# Reading an Antibody Interface on Immunity Protein 8

The target is Immunity protein 8 from Paenibacillus, possibly one domain of it: MKFDYCEFENESEQSIEIDMGCRFDDEPDELYVIQIMFHKDGTSLGLKLLFNGLDCKYQFKPEEKSSIIDYILHIVPDTAYKDWFEGSLHL

The starting antibody Fv, heavy (VH) and light (VL), numbered sequentially along each chain: VH: QVQLVQSGGGVVQPRRSLRLSCAASGFTISNDNMHWVRQAPGKGLEWVAVIFFGDGNQYYADSVKGRFTVSRDNSKNTLYLQMNSLRAEDTSVYYCARDDPSLSGYYSPNFALDTWGQGTLVTVSS VL: QPVLTQPPSASGSPGQRVTISCSGSSSNIGPGRVNWYQQLPGTAPKLLIYSYTKRPSGVPDRFSGSKSGTSASLAISGLQSEDEAVYYCAARYSRFSIRLVFGGGTKLTVL

A model of the two together, with the target as the first chain:
């Protein structure tokens, strides 16, 4: 699983949506989108894998969740949201 | 300073292949999303393909999927479009274009195409 | 299918203000950030406006963009003869897609 992009959407006082473009190695020509709702304290309020906007009802493996967290933490300092998440995230 | 210089166009028969080149200067091509956009004579712009920075994931318009391949050679700082099984409707001016992440955000795919090549005409004669 | 819809033509006299619309759909294009391109005859497109309202360096401030719902607008004030061109809006097909979509283009004539 490799990541193409990460967008921050639908911000409220307490939460934000993150849309992450990704692809799986066995489907190299197909874009999947990981949709995550985070609370400001770094806890997940929802986690979905979308294909063409439709929920795949995918169960993420622990190593996939760790990769998602690592990617978000890598990019957050370069965004307007650098002060969010206070150094920890949970999926 | 930042420049894209295209080559490789021409007249080609249907079902044949052609490769377009787009040489970049003033920036490192693997750091940006790179696009191909085409324009049929007298028509509007049509998006063809993107190759993402970093891992180089590729995505295509439905009209070219399975026939065209976008790629890059980082050692030559050059973007390519391999066009196979060409059809008359592929006749267009082909542009390469850069998505500058400083305009759209480093990780946002808004595709603000700030730098364009000069265009390369591909004519598929029947 | 939802696409970006532009009027095929627009016109104005020198010094006037002209507005070009770009209409999307609430299901696909509306939340996507809209960019505008100017294409002078015989040349490659040039980025004119990005993210609905922002101007790249070197674009005069008489060019401005705006957003309303699922629509975007390009406004050109102080119209000049060199503004005669085709103007394209562009956005992603939807926020769950990376397919770029262009409007049909608007040919601006300066009278």
């Amino acid at each position: 699983m490799k990541f193409d992009y990460c967008e921050f959407e639908n911000e409220s006082e307490q939460s934000i949506e993150i849309d992450m473009g990704c692809r799986f190695d066995d489907e190299p020509d197909e874009l999947y989108v990981i949709q995550i709702m985070f609370h400001k304290d770094g806890t997940s309020l929802g986690l979905k894998l979308l294909f063409n906007g439709l929920d795949c009802k995918y169960q993420f493996k622990p190593e996939e969740k760790s990769s998602i967290i690592d990617y978000i933490l890598h990019i957050v300092p370069d965004t307007a949201y650098k002060d969010w998440f206070e150094g920890s995230l949970h999926l | 300073q930042v420049q894209l210089v295209q080559s490789g166009g021409g007249v080609v028969q249907p079902r044949r292949s052609l490769r377009l080149s787009c040489a970049a200067s003033g920036f490192t091509i693997s750091n940006d999303n790179m696009h191909w956009v085409r324009q049929a004579p007298g028509k509007g712009l049509e998006w063809v393909a993107v190759i993402f920075f970093g891992d180089g994931n590729q995505y295509y318009a439905d009209s070219v999927k399975g026939r065209f391949t976008v790629s890059r050679d980082n050692s030559k700082n050059t973007l390519y479009l391999q066009m196979n099984s060409l059809r008359a409707e592929d006749t267009s001016v082909y542009y390469c274009a850069r998505d500058d992440p400083s305009l759209s955000g480093y990780y946002s795919p808004n595709f603000a195409l700030d730098t364009w090549g000069q265009g390369t005409l591909v004519t598929v004669s029947s | 299918q939802p696409v970006l819809t532009q009027p095929p033509s627009a016109s104005g006299s020198p010094g006037q203000r002209v507005t070009i619309s770009c209409s999307g759909s609430s299901s696909n294009i509306g939340p996507g950030r809209v960019n505008w391109y100017q294409q002078l005859p015989g040349t490659a497109p040039k980025l004119l406006i990005y993210s609905y309202t922002k101007r790249p360096s070197g674009v005069p401030d008489r060019f401005s963009g705006s957003k309303s719902g699922t629509s975007a607008s390009l406004a050109i004030s102080g119209l000049q003869s060199e503004d005669e061109a085709v103007y394209y809006c562009a956005a992603r097909y939807s926020r769950f897609s990376i397919r770029l979509v262009f409007g049909g283009g608007t040919k601006l004539t300066v009278l």

The structures are modelled and the effects on binding are computed, not measured, so any of them could be mistaken.

## 1. Heavy Y59N + heavy S108T + light R33I

Three replacements go into the starting design, the first incumbent. In CDR-H2, heavy Tyr59 hydrogen-bonds to target Asp4 and lies against Asp4 and Leu31. In CDR-H3, heavy Ser108 hydrogen-bonds to target Glu7. In CDR-L1, light Arg33 forms a salt bridge with target Glu9. What happens to predicted affinity when all three change?

Prediction: it is much lower, and the incumbent stays. The model settles on no dependable arrangement, so the new contacts cannot be read. One likely factor is that isoleucine has no charge to pair with Glu9, but the three effects cannot be separated.

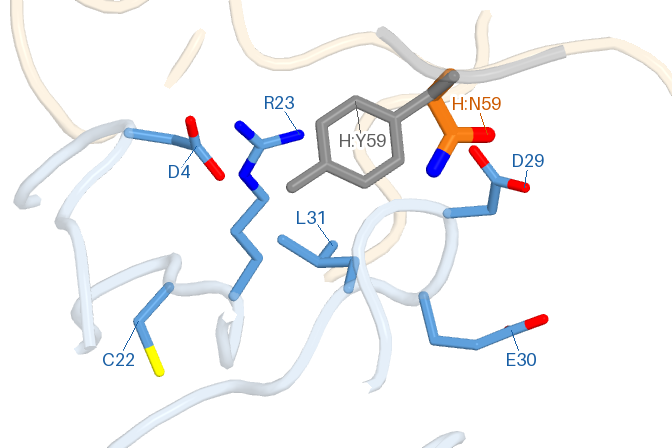
Heavy Y59N laid onto the earlier design's pose, with the old side chain gray, the new one orange and target residues Asp4, Arg23 and Leu31 among those in blue. These views use one predicted model apiece and draw its polar contacts as dashes; a bond that most other predictions lack is treated as absent in the text.

## 2. Heavy P109T + light R95A + light S97Q

In CDR-H3, heavy Pro109 rests against target Tyr5 and Glu7. In CDR-L3, light Arg95 forms salt bridges with target Glu17 and Asp19, while light Ser97 has only a marginal contact with Leu31. Does this candidate overtake the incumbent?

Prediction: no, predicted affinity is lower, and the starting design remains the incumbent. The new interface is too uncertain to describe. Alanine cannot replace arginine's positive charge between two acids, which probably contributes, though the other replacements may matter too.

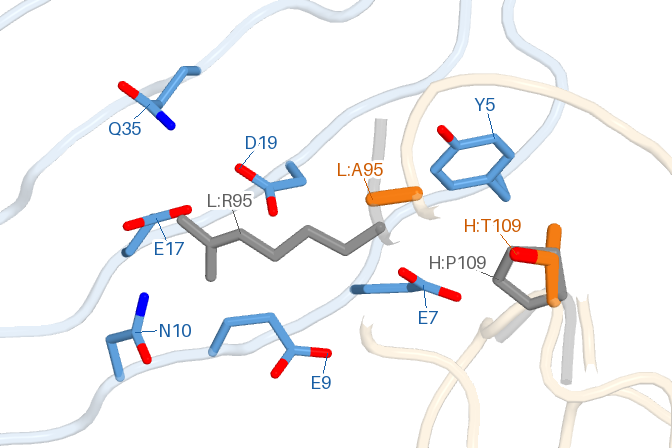
Light R95A and heavy P109T, shown with target residues including Tyr5, Glu7, Glu17 and Asp19.

## 3. Heavy G54T + light F96Y

Heavy Gly54, in CDR-H2, has no lasting contact with the target. Light Phe96, in CDR-L3, sits against target Val33, Leu50 and Gly53. Which way does predicted affinity move if one residue gains a side chain and the other a hydroxyl?

Prediction: it is higher, and both replacements are carried forward. The side chain of heavy Thr54 now hydrogen-bonds to the backbone of target Phe3 and Asp4, and neighboring heavy Asp55 gains a hydrogen bond to the backbone of Phe3. Light Tyr96 keeps the same three neighbors as phenylalanine. The new polar contacts at Thr54 may explain the gain, but Tyr96 could share in it.

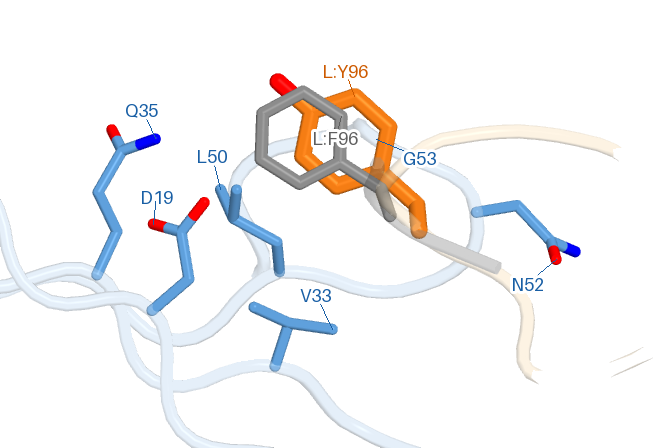
Light F96Y, shown with target residues including Val33, Leu50 and Gly53.

## 4. Heavy T54K + heavy N57T + heavy Q58N

All three replacements fall in CDR-H2 of the new incumbent. Heavy Thr54 makes the backbone-directed hydrogen bonds just described. Heavy Asn57 hydrogen-bonds to target Asp4 and lies against Asp4 and Arg23. Heavy Gln58 uses its own backbone to hydrogen-bond to Arg23. How does the reworked loop fare?

Prediction: predicted affinity is much lower, so the incumbent is kept. No reliable contacts emerge for the new residues. Lysine's long, charged side chain may suit this spot less well than compact threonine, but the candidate does not show which replacement does the harm.

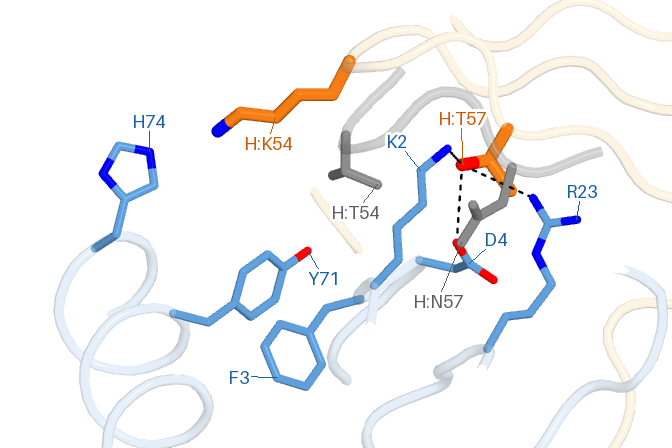
Heavy N57T and heavy T54K, shown with target residues including Phe3, Asp4 and Arg23.

## 5. Heavy Y59N + light R92Q

Heavy Tyr59 again contacts target Asp4 and Leu31, with a hydrogen bond to Asp4. Light Arg92, in CDR-L3, forms a salt bridge with target Glu7. Can two neutral, polar side chains stand in for them?

Prediction: not according to the model. Predicted affinity is much lower and the incumbent holds. The modelled placement is too unsure to give new contacts. Glutamine is polar but uncharged, so it cannot rebuild the salt bridge to Glu7. The loss of tyrosine's ring may also count, and the pair leaves the two unresolved.

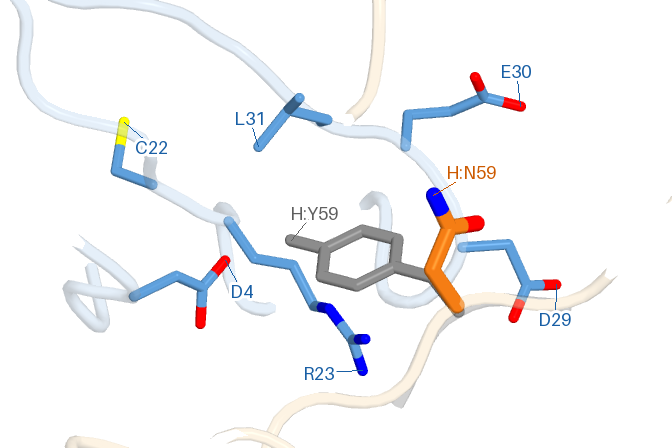
Heavy Y59N laid onto the earlier design's pose, shown with target residues including Asp4, Arg23 and Leu31.

## 6. Heavy F52E + light I98T

Heavy Phe52, in CDR-H2, sits against target Asp4 and Tyr5. Light Ile98, in CDR-L3, touches Tyr5 and Leu31. Here an aromatic residue becomes an acid, and a greasy one becomes smaller and more polar. Is predicted affinity higher or lower?

Prediction: much lower, with the incumbent unchanged. The replacements have no trustworthy contacts to report. Glutamate would bring a negative charge close to Asp4, where repulsion is likely, although the loss of isoleucine cannot be ruled out as a cause.

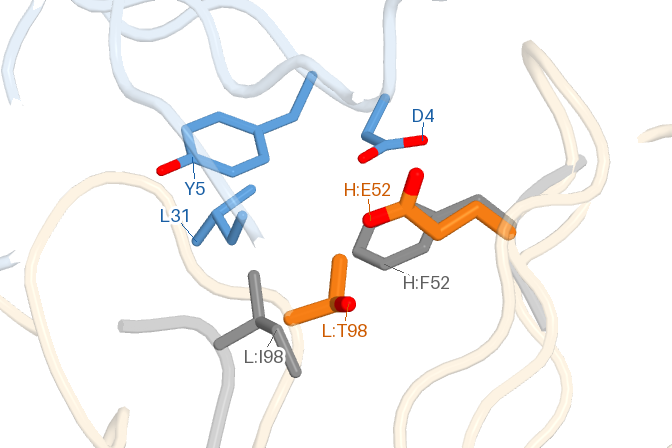
Light I98T and heavy F52E laid onto the earlier design's pose, shown with target residues Asp4, Tyr5 and Leu31.

## 7. Heavy D55S

This single replacement is in CDR-H2. Heavy Asp55 lies against target Lys2, and its side chain hydrogen-bonds to the backbone of target Phe3. What does exchanging the acid for a small, neutral serine do?

Prediction: predicted affinity is higher, and Ser55 joins the incumbent. The new side chain turns to target Asp4, making a hydrogen bond and close contact, while heavy Tyr59 also gains contact with Arg23. Removing a negative charge near Asp4 probably helps, even at the cost of the Lys2 contact. With only one replacement, the gain can be assigned to it.

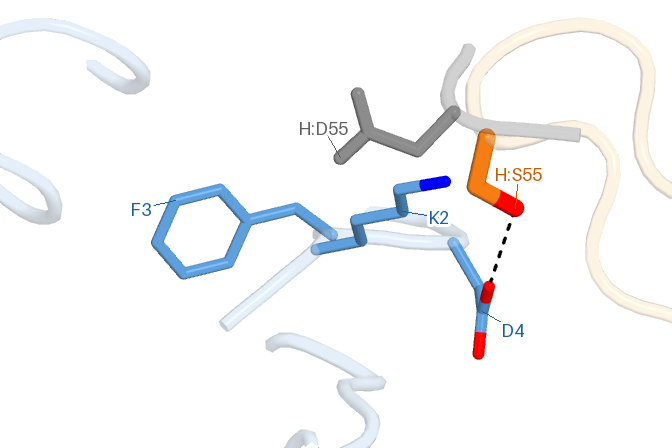
Heavy D55S, shown with target residues Lys2, Phe3 and Asp4.

## 8. Heavy N110H + light I98V

Heavy Asn110, in CDR-H3, has no lasting target contact in the incumbent. Light Ile98 touches target Tyr5 and Leu31, and valine would trim it slightly. Do these replacements shift the balance?

Prediction: predicted affinity is essentially unchanged, and the incumbent stays. Light Val98 still meets Tyr5 and Leu31, and heavy His110 remains without a steady contact. Heavy Pro109 loses its contact with Glu7. Valine is greasy like isoleucine, which fits the small effect, though opposing effects could also cancel.

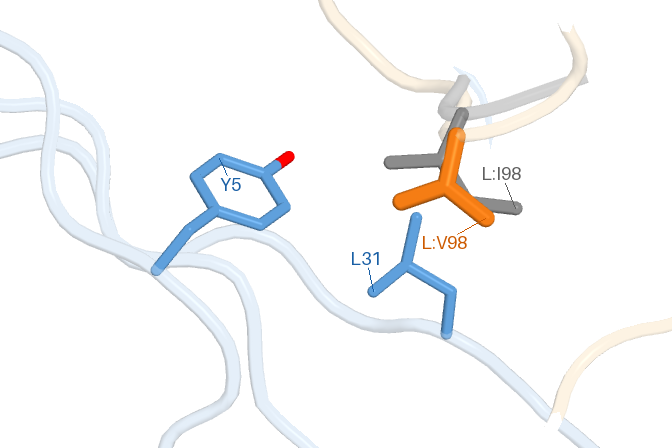
Light I98V, shown with target residues Tyr5 and Leu31.

## 9. Heavy N57P + heavy P109G + light Y96K

Heavy Asn57 contacts target Asp4 and Arg23, with a hydrogen bond to Asp4. Heavy Pro109 lies against Tyr5 and Glu7, and light Tyr96 against Val33, Leu50 and Gly53. What follows from changing all three?

Prediction: predicted affinity is much lower, and none of the replacements is kept. The model gives no firm view of the altered contacts. A charged lysine is probably a poorer partner than an aromatic ring for Val33 and Leu50, but the proline and glycine replacements may be equally involved.

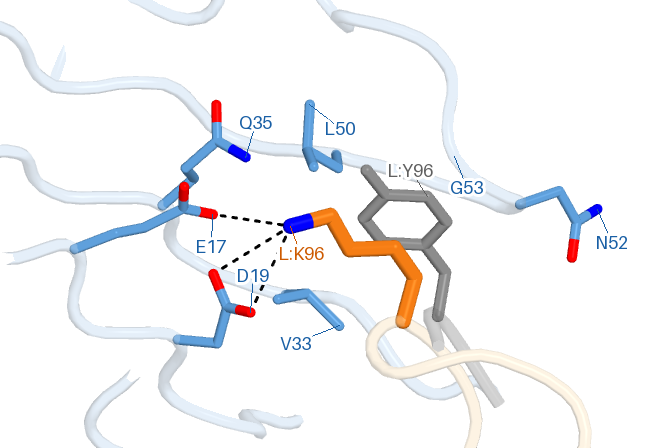
Light Y96K, shown with target residues including Val33, Leu50 and Gly53.

## 10. Heavy N57D + heavy P109H

The same two heavy positions change again, this time to an acid and a histidine. Asn57 still contacts target Asp4 and Arg23, and Pro109 still contacts Tyr5 and Glu7. Does this chemistry suit them better?

Prediction: predicted affinity is much lower, so asparagine and proline remain in the incumbent. Where the new side chains settle is unclear. Asp57 may be repelled by Asp4, although Arg23 could offset that, and His109 may have its own cost.

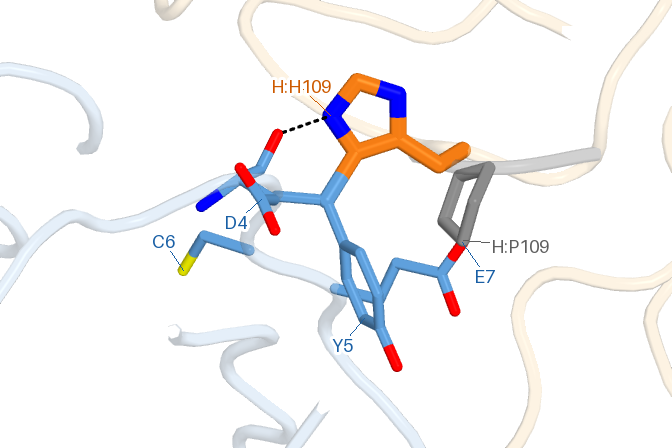
Heavy P109H, shown with target residues Asp4, Tyr5, Cys6 and Glu7.

## 11. Heavy Y59V + heavy S108K + light I98F

Heavy Tyr59 now contacts target Asp4, Arg23 and Leu31, and hydrogen-bonds to Asp4. Heavy Ser108 has only slight contact with Cys6 and Glu7. Light Ile98 sits against Tyr5 and Leu31. Would a greasy residue, a positive one and an aromatic one improve on them?

Prediction: predicted affinity is much lower, and the incumbent survives. The model cannot place the new residues with any assurance. Valine, like the asparagine tried earlier, lacks tyrosine's ring, a plausible handicap at position 59. The other two replacements remain possible causes.

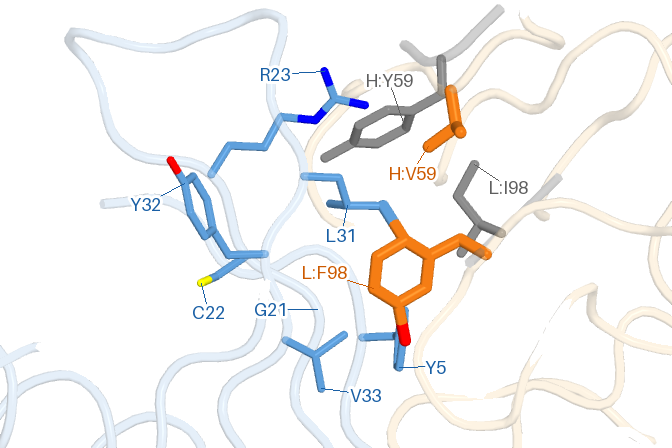
Light I98F and heavy Y59V, shown with target residues including Tyr5, Arg23 and Leu31.

## 12. Heavy S55N

Only one residue changes. Heavy Ser55, in CDR-H2, hydrogen-bonds to target Asp4 and lies against it. Is a larger, still neutral side chain an advantage?

Prediction: predicted affinity is lower, so serine stays. Asn55 keeps a hydrogen bond to Asp4 and adds one to the backbone of Phe3, but loses the close packing against Asp4. The contacts do not clearly explain the drop; asparagine's greater bulk may be less comfortable here.

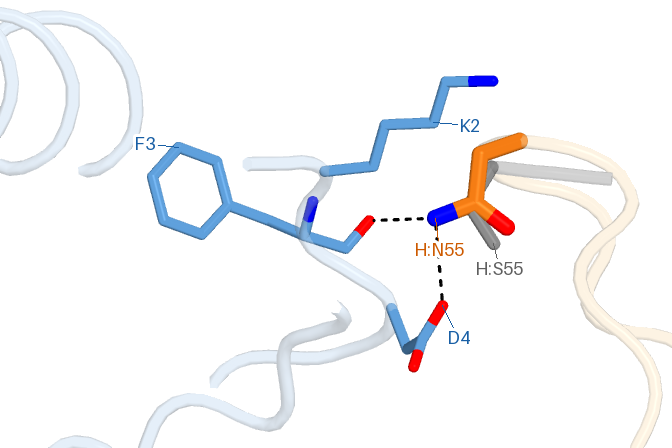
Heavy S55N, shown with target residues Lys2, Phe3 and Asp4.

## 13. Heavy T54G + heavy S55D + light Y93D

Heavy Thr54 hydrogen-bonds to the backbone of target Phe3 and Asp4, and heavy Ser55 contacts Asp4. Light Tyr93, in CDR-L3, has no steady target contact. Two positions return to their starting residues while a third becomes acidic. Where does predicted affinity go?

Prediction: much lower, with the incumbent retained. No contacts can be assigned securely. Restoring a negative charge near Asp4 is a likely drawback, but losing Thr54's side chain or adding light Asp93 may weigh as much.

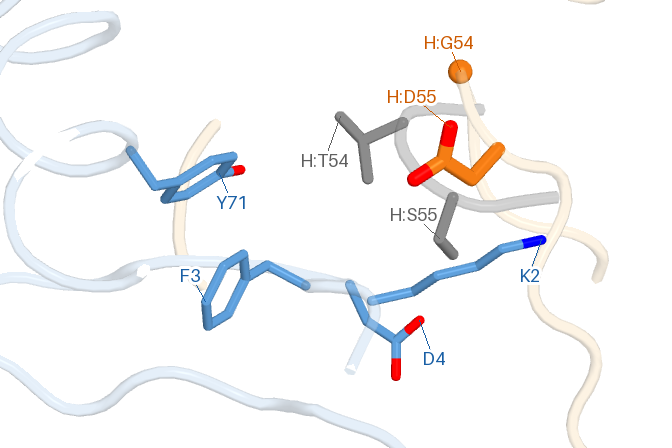
Heavy S55D and heavy T54G laid onto the earlier design's pose, shown with target residues including Lys2, Phe3 and Asp4.

## 14. Heavy N57G + heavy D99T + heavy Y107A

Heavy Asn57 contacts target Asp4 and Arg23. Heavy Asp99, in CDR-H3, has no steady target contact. Heavy Tyr107, also in CDR-H3, shares a backbone-to-backbone hydrogen bond with Cys6 and lies against Ile75. Two side chains shrink and one loses its charge. What is the result?

Prediction: predicted affinity is higher, and all three replacements are carried forward. Gly57 keeps only faint contact with Asp4 and Arg23, and Thr99 has none that lasts. Ala107 retains both the Cys6 hydrogen bond and the Ile75 contact. Nearby, heavy Tyr106 now meets Ile75 and Asp78, and heavy Asn110 hydrogen-bonds to Glu7, while Thr54 loses its bond to Phe3. Smaller Ala107 may make room for Tyr106, but the gain belongs to the group.

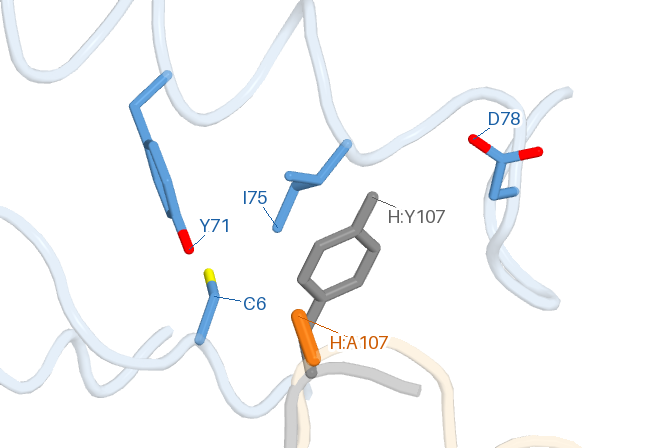
Heavy Y107A, shown with target residues Cys6, Tyr71, Ile75 and Asp78.

## 15. Heavy S55D + heavy S108G

Heavy Ser55 hydrogen-bonds to target Asp4 and lies against it; heavy Ser108 only grazes Cys6 and Glu7. Does the new incumbent accept an acid and a glycine here?

Prediction: predicted affinity is lower, and both serines stay. Asp55 contacts Lys2 and the backbone of Phe3, Thr54 regains its bond to the Phe3 backbone, and Gly57 gains a backbone hydrogen bond to Asp4. Gly108 has slight contact with Tyr5 and Cys6, while light Tyr96 loses Val33. The added hydrogen bonds do not explain a drop; the acid's charge near Asp4 may, as the earlier D55S result suggests.

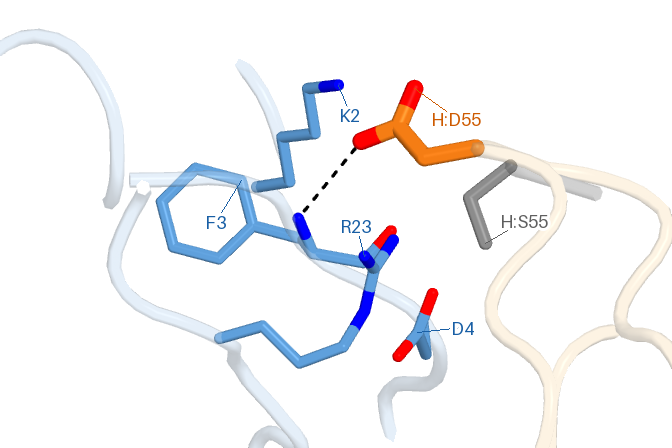
Heavy S55D, shown with target residues Lys2, Phe3, Asp4 and Arg23.

## 16. Heavy S108Y + heavy P109V + light R95T

Heavy Ser108 has slight contact with target Cys6 and Glu7, heavy Pro109 lies against Tyr5 and Glu7, and light Arg95 forms salt bridges with Glu17 and Asp19. How does this trio compare with the incumbent?

Prediction: predicted affinity is much lower, and the incumbent is unchanged. The modelled interface is too doubtful to interpret. Threonine, like alanine before it, has no charge for Glu17 and Asp19, a probable loss, but the bulky Tyr108 and the change at 109 are not excluded.

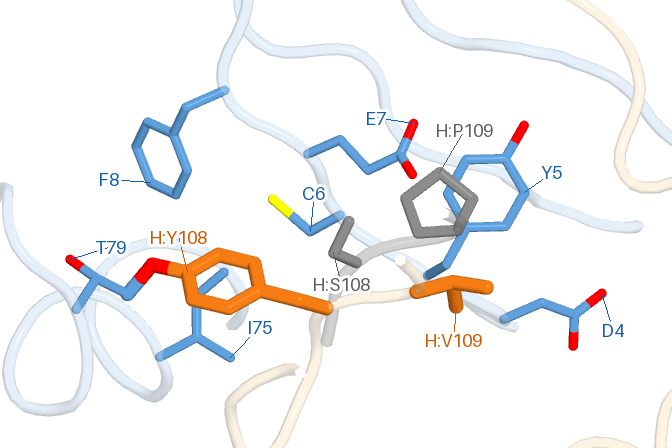
Heavy P109V and heavy S108Y, shown with target residues including Tyr5, Cys6, Glu7 and Ile75.

## 17. Heavy P109I

Heavy Pro109, in CDR-H3, lies against target Tyr5 and Glu7. Isoleucine replaces it alone. Is another greasy side chain an adequate substitute?

Prediction: predicted affinity is lower, so proline stays. Ile109 keeps contact with Tyr5 and makes a backbone hydrogen bond to Glu7, and light Arg95 gains contact with Glu9. However, heavy Asn110 loses its hydrogen bond to Glu7. That loss may contribute, though the mixed contacts do not settle the matter.

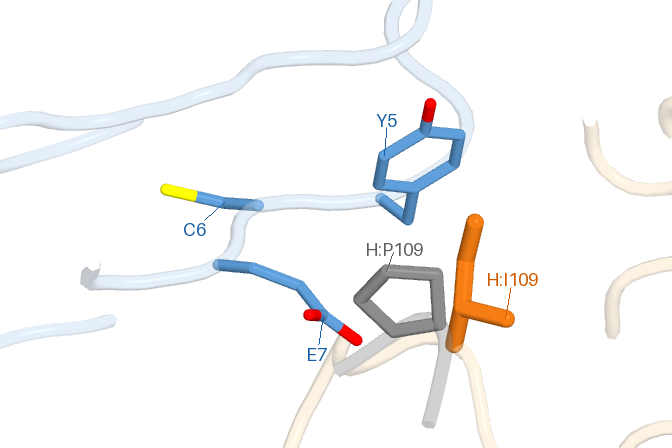
Heavy P109I, shown with target residues Tyr5, Cys6 and Glu7.

## What this target favors in a binder

The best design overall is candidate 14, which carries heavy G54T + D55S + N57G + D99T + Y107A and light F96Y. Its predicted affinity is much higher than that of the starting design: VH: QVQLVQSGGGVVQPRRSLRLSCAASGFTISNDNMHWVRQAPGKGLEWVAVIFFTSGGQYYADSVKGRFTVSRDNSKNTLYLQMNSLRAEDTSVYYCARTDPSLSGYASPNFALDTWGQGTLVTVSS VL: QPVLTQPPSASGSPGQRVTISCSGSSSNIGPGRVNWYQQLPGTAPKLLIYSYTKRPSGVPDRFSGSKSGTSASLAISGLQSEDEAVYYCAARYSRYSIRLVFGGGTKLTVL

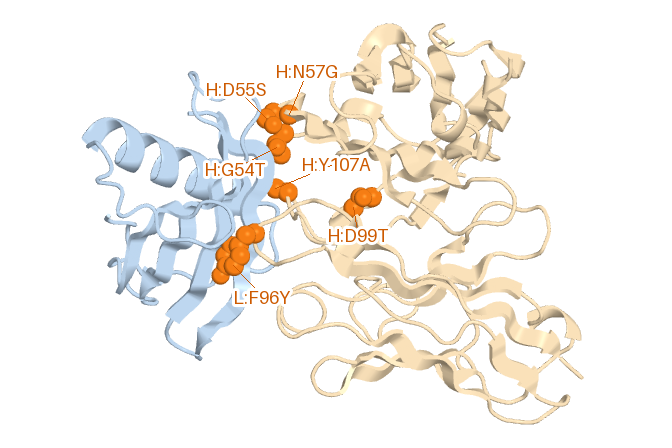
The whole final complex, with the target pale blue, the binder pale orange and the side chains that differ from the start as orange spheres.

The predictions favor a small, neutral side chain at heavy 55, beside target Asp4. This is the best-isolated lesson: serine ranks above aspartate and asparagine in single replacements. At heavy 54, threonine's hydrogen bonds to the target backbone look useful, though it was only tested alongside other changes. Glycine is accepted at heavy 57 and alanine at heavy 107, again as part of a group.

Heavy Pro109 is worth keeping: isoleucine alone lowers predicted affinity, and every other replacement there sits in a losing group. Aromatic residues at heavy 52 and 59 also appear valuable, with the same caution about grouped changes.

On the light chain, arginines at 33, 92 and 95 face target acids Glu9, Glu7, and Glu17 with Asp19. Every candidate that neutralizes one of them scores lower, always in company. Position 98 suits a medium-sized greasy residue, isoleucine or valine, and position 96 an aromatic one near Val33 and Leu50.

The changes to avoid, then, are added negative charge near Asp4, loss of the light-chain arginines, and replacement of heavy Pro109.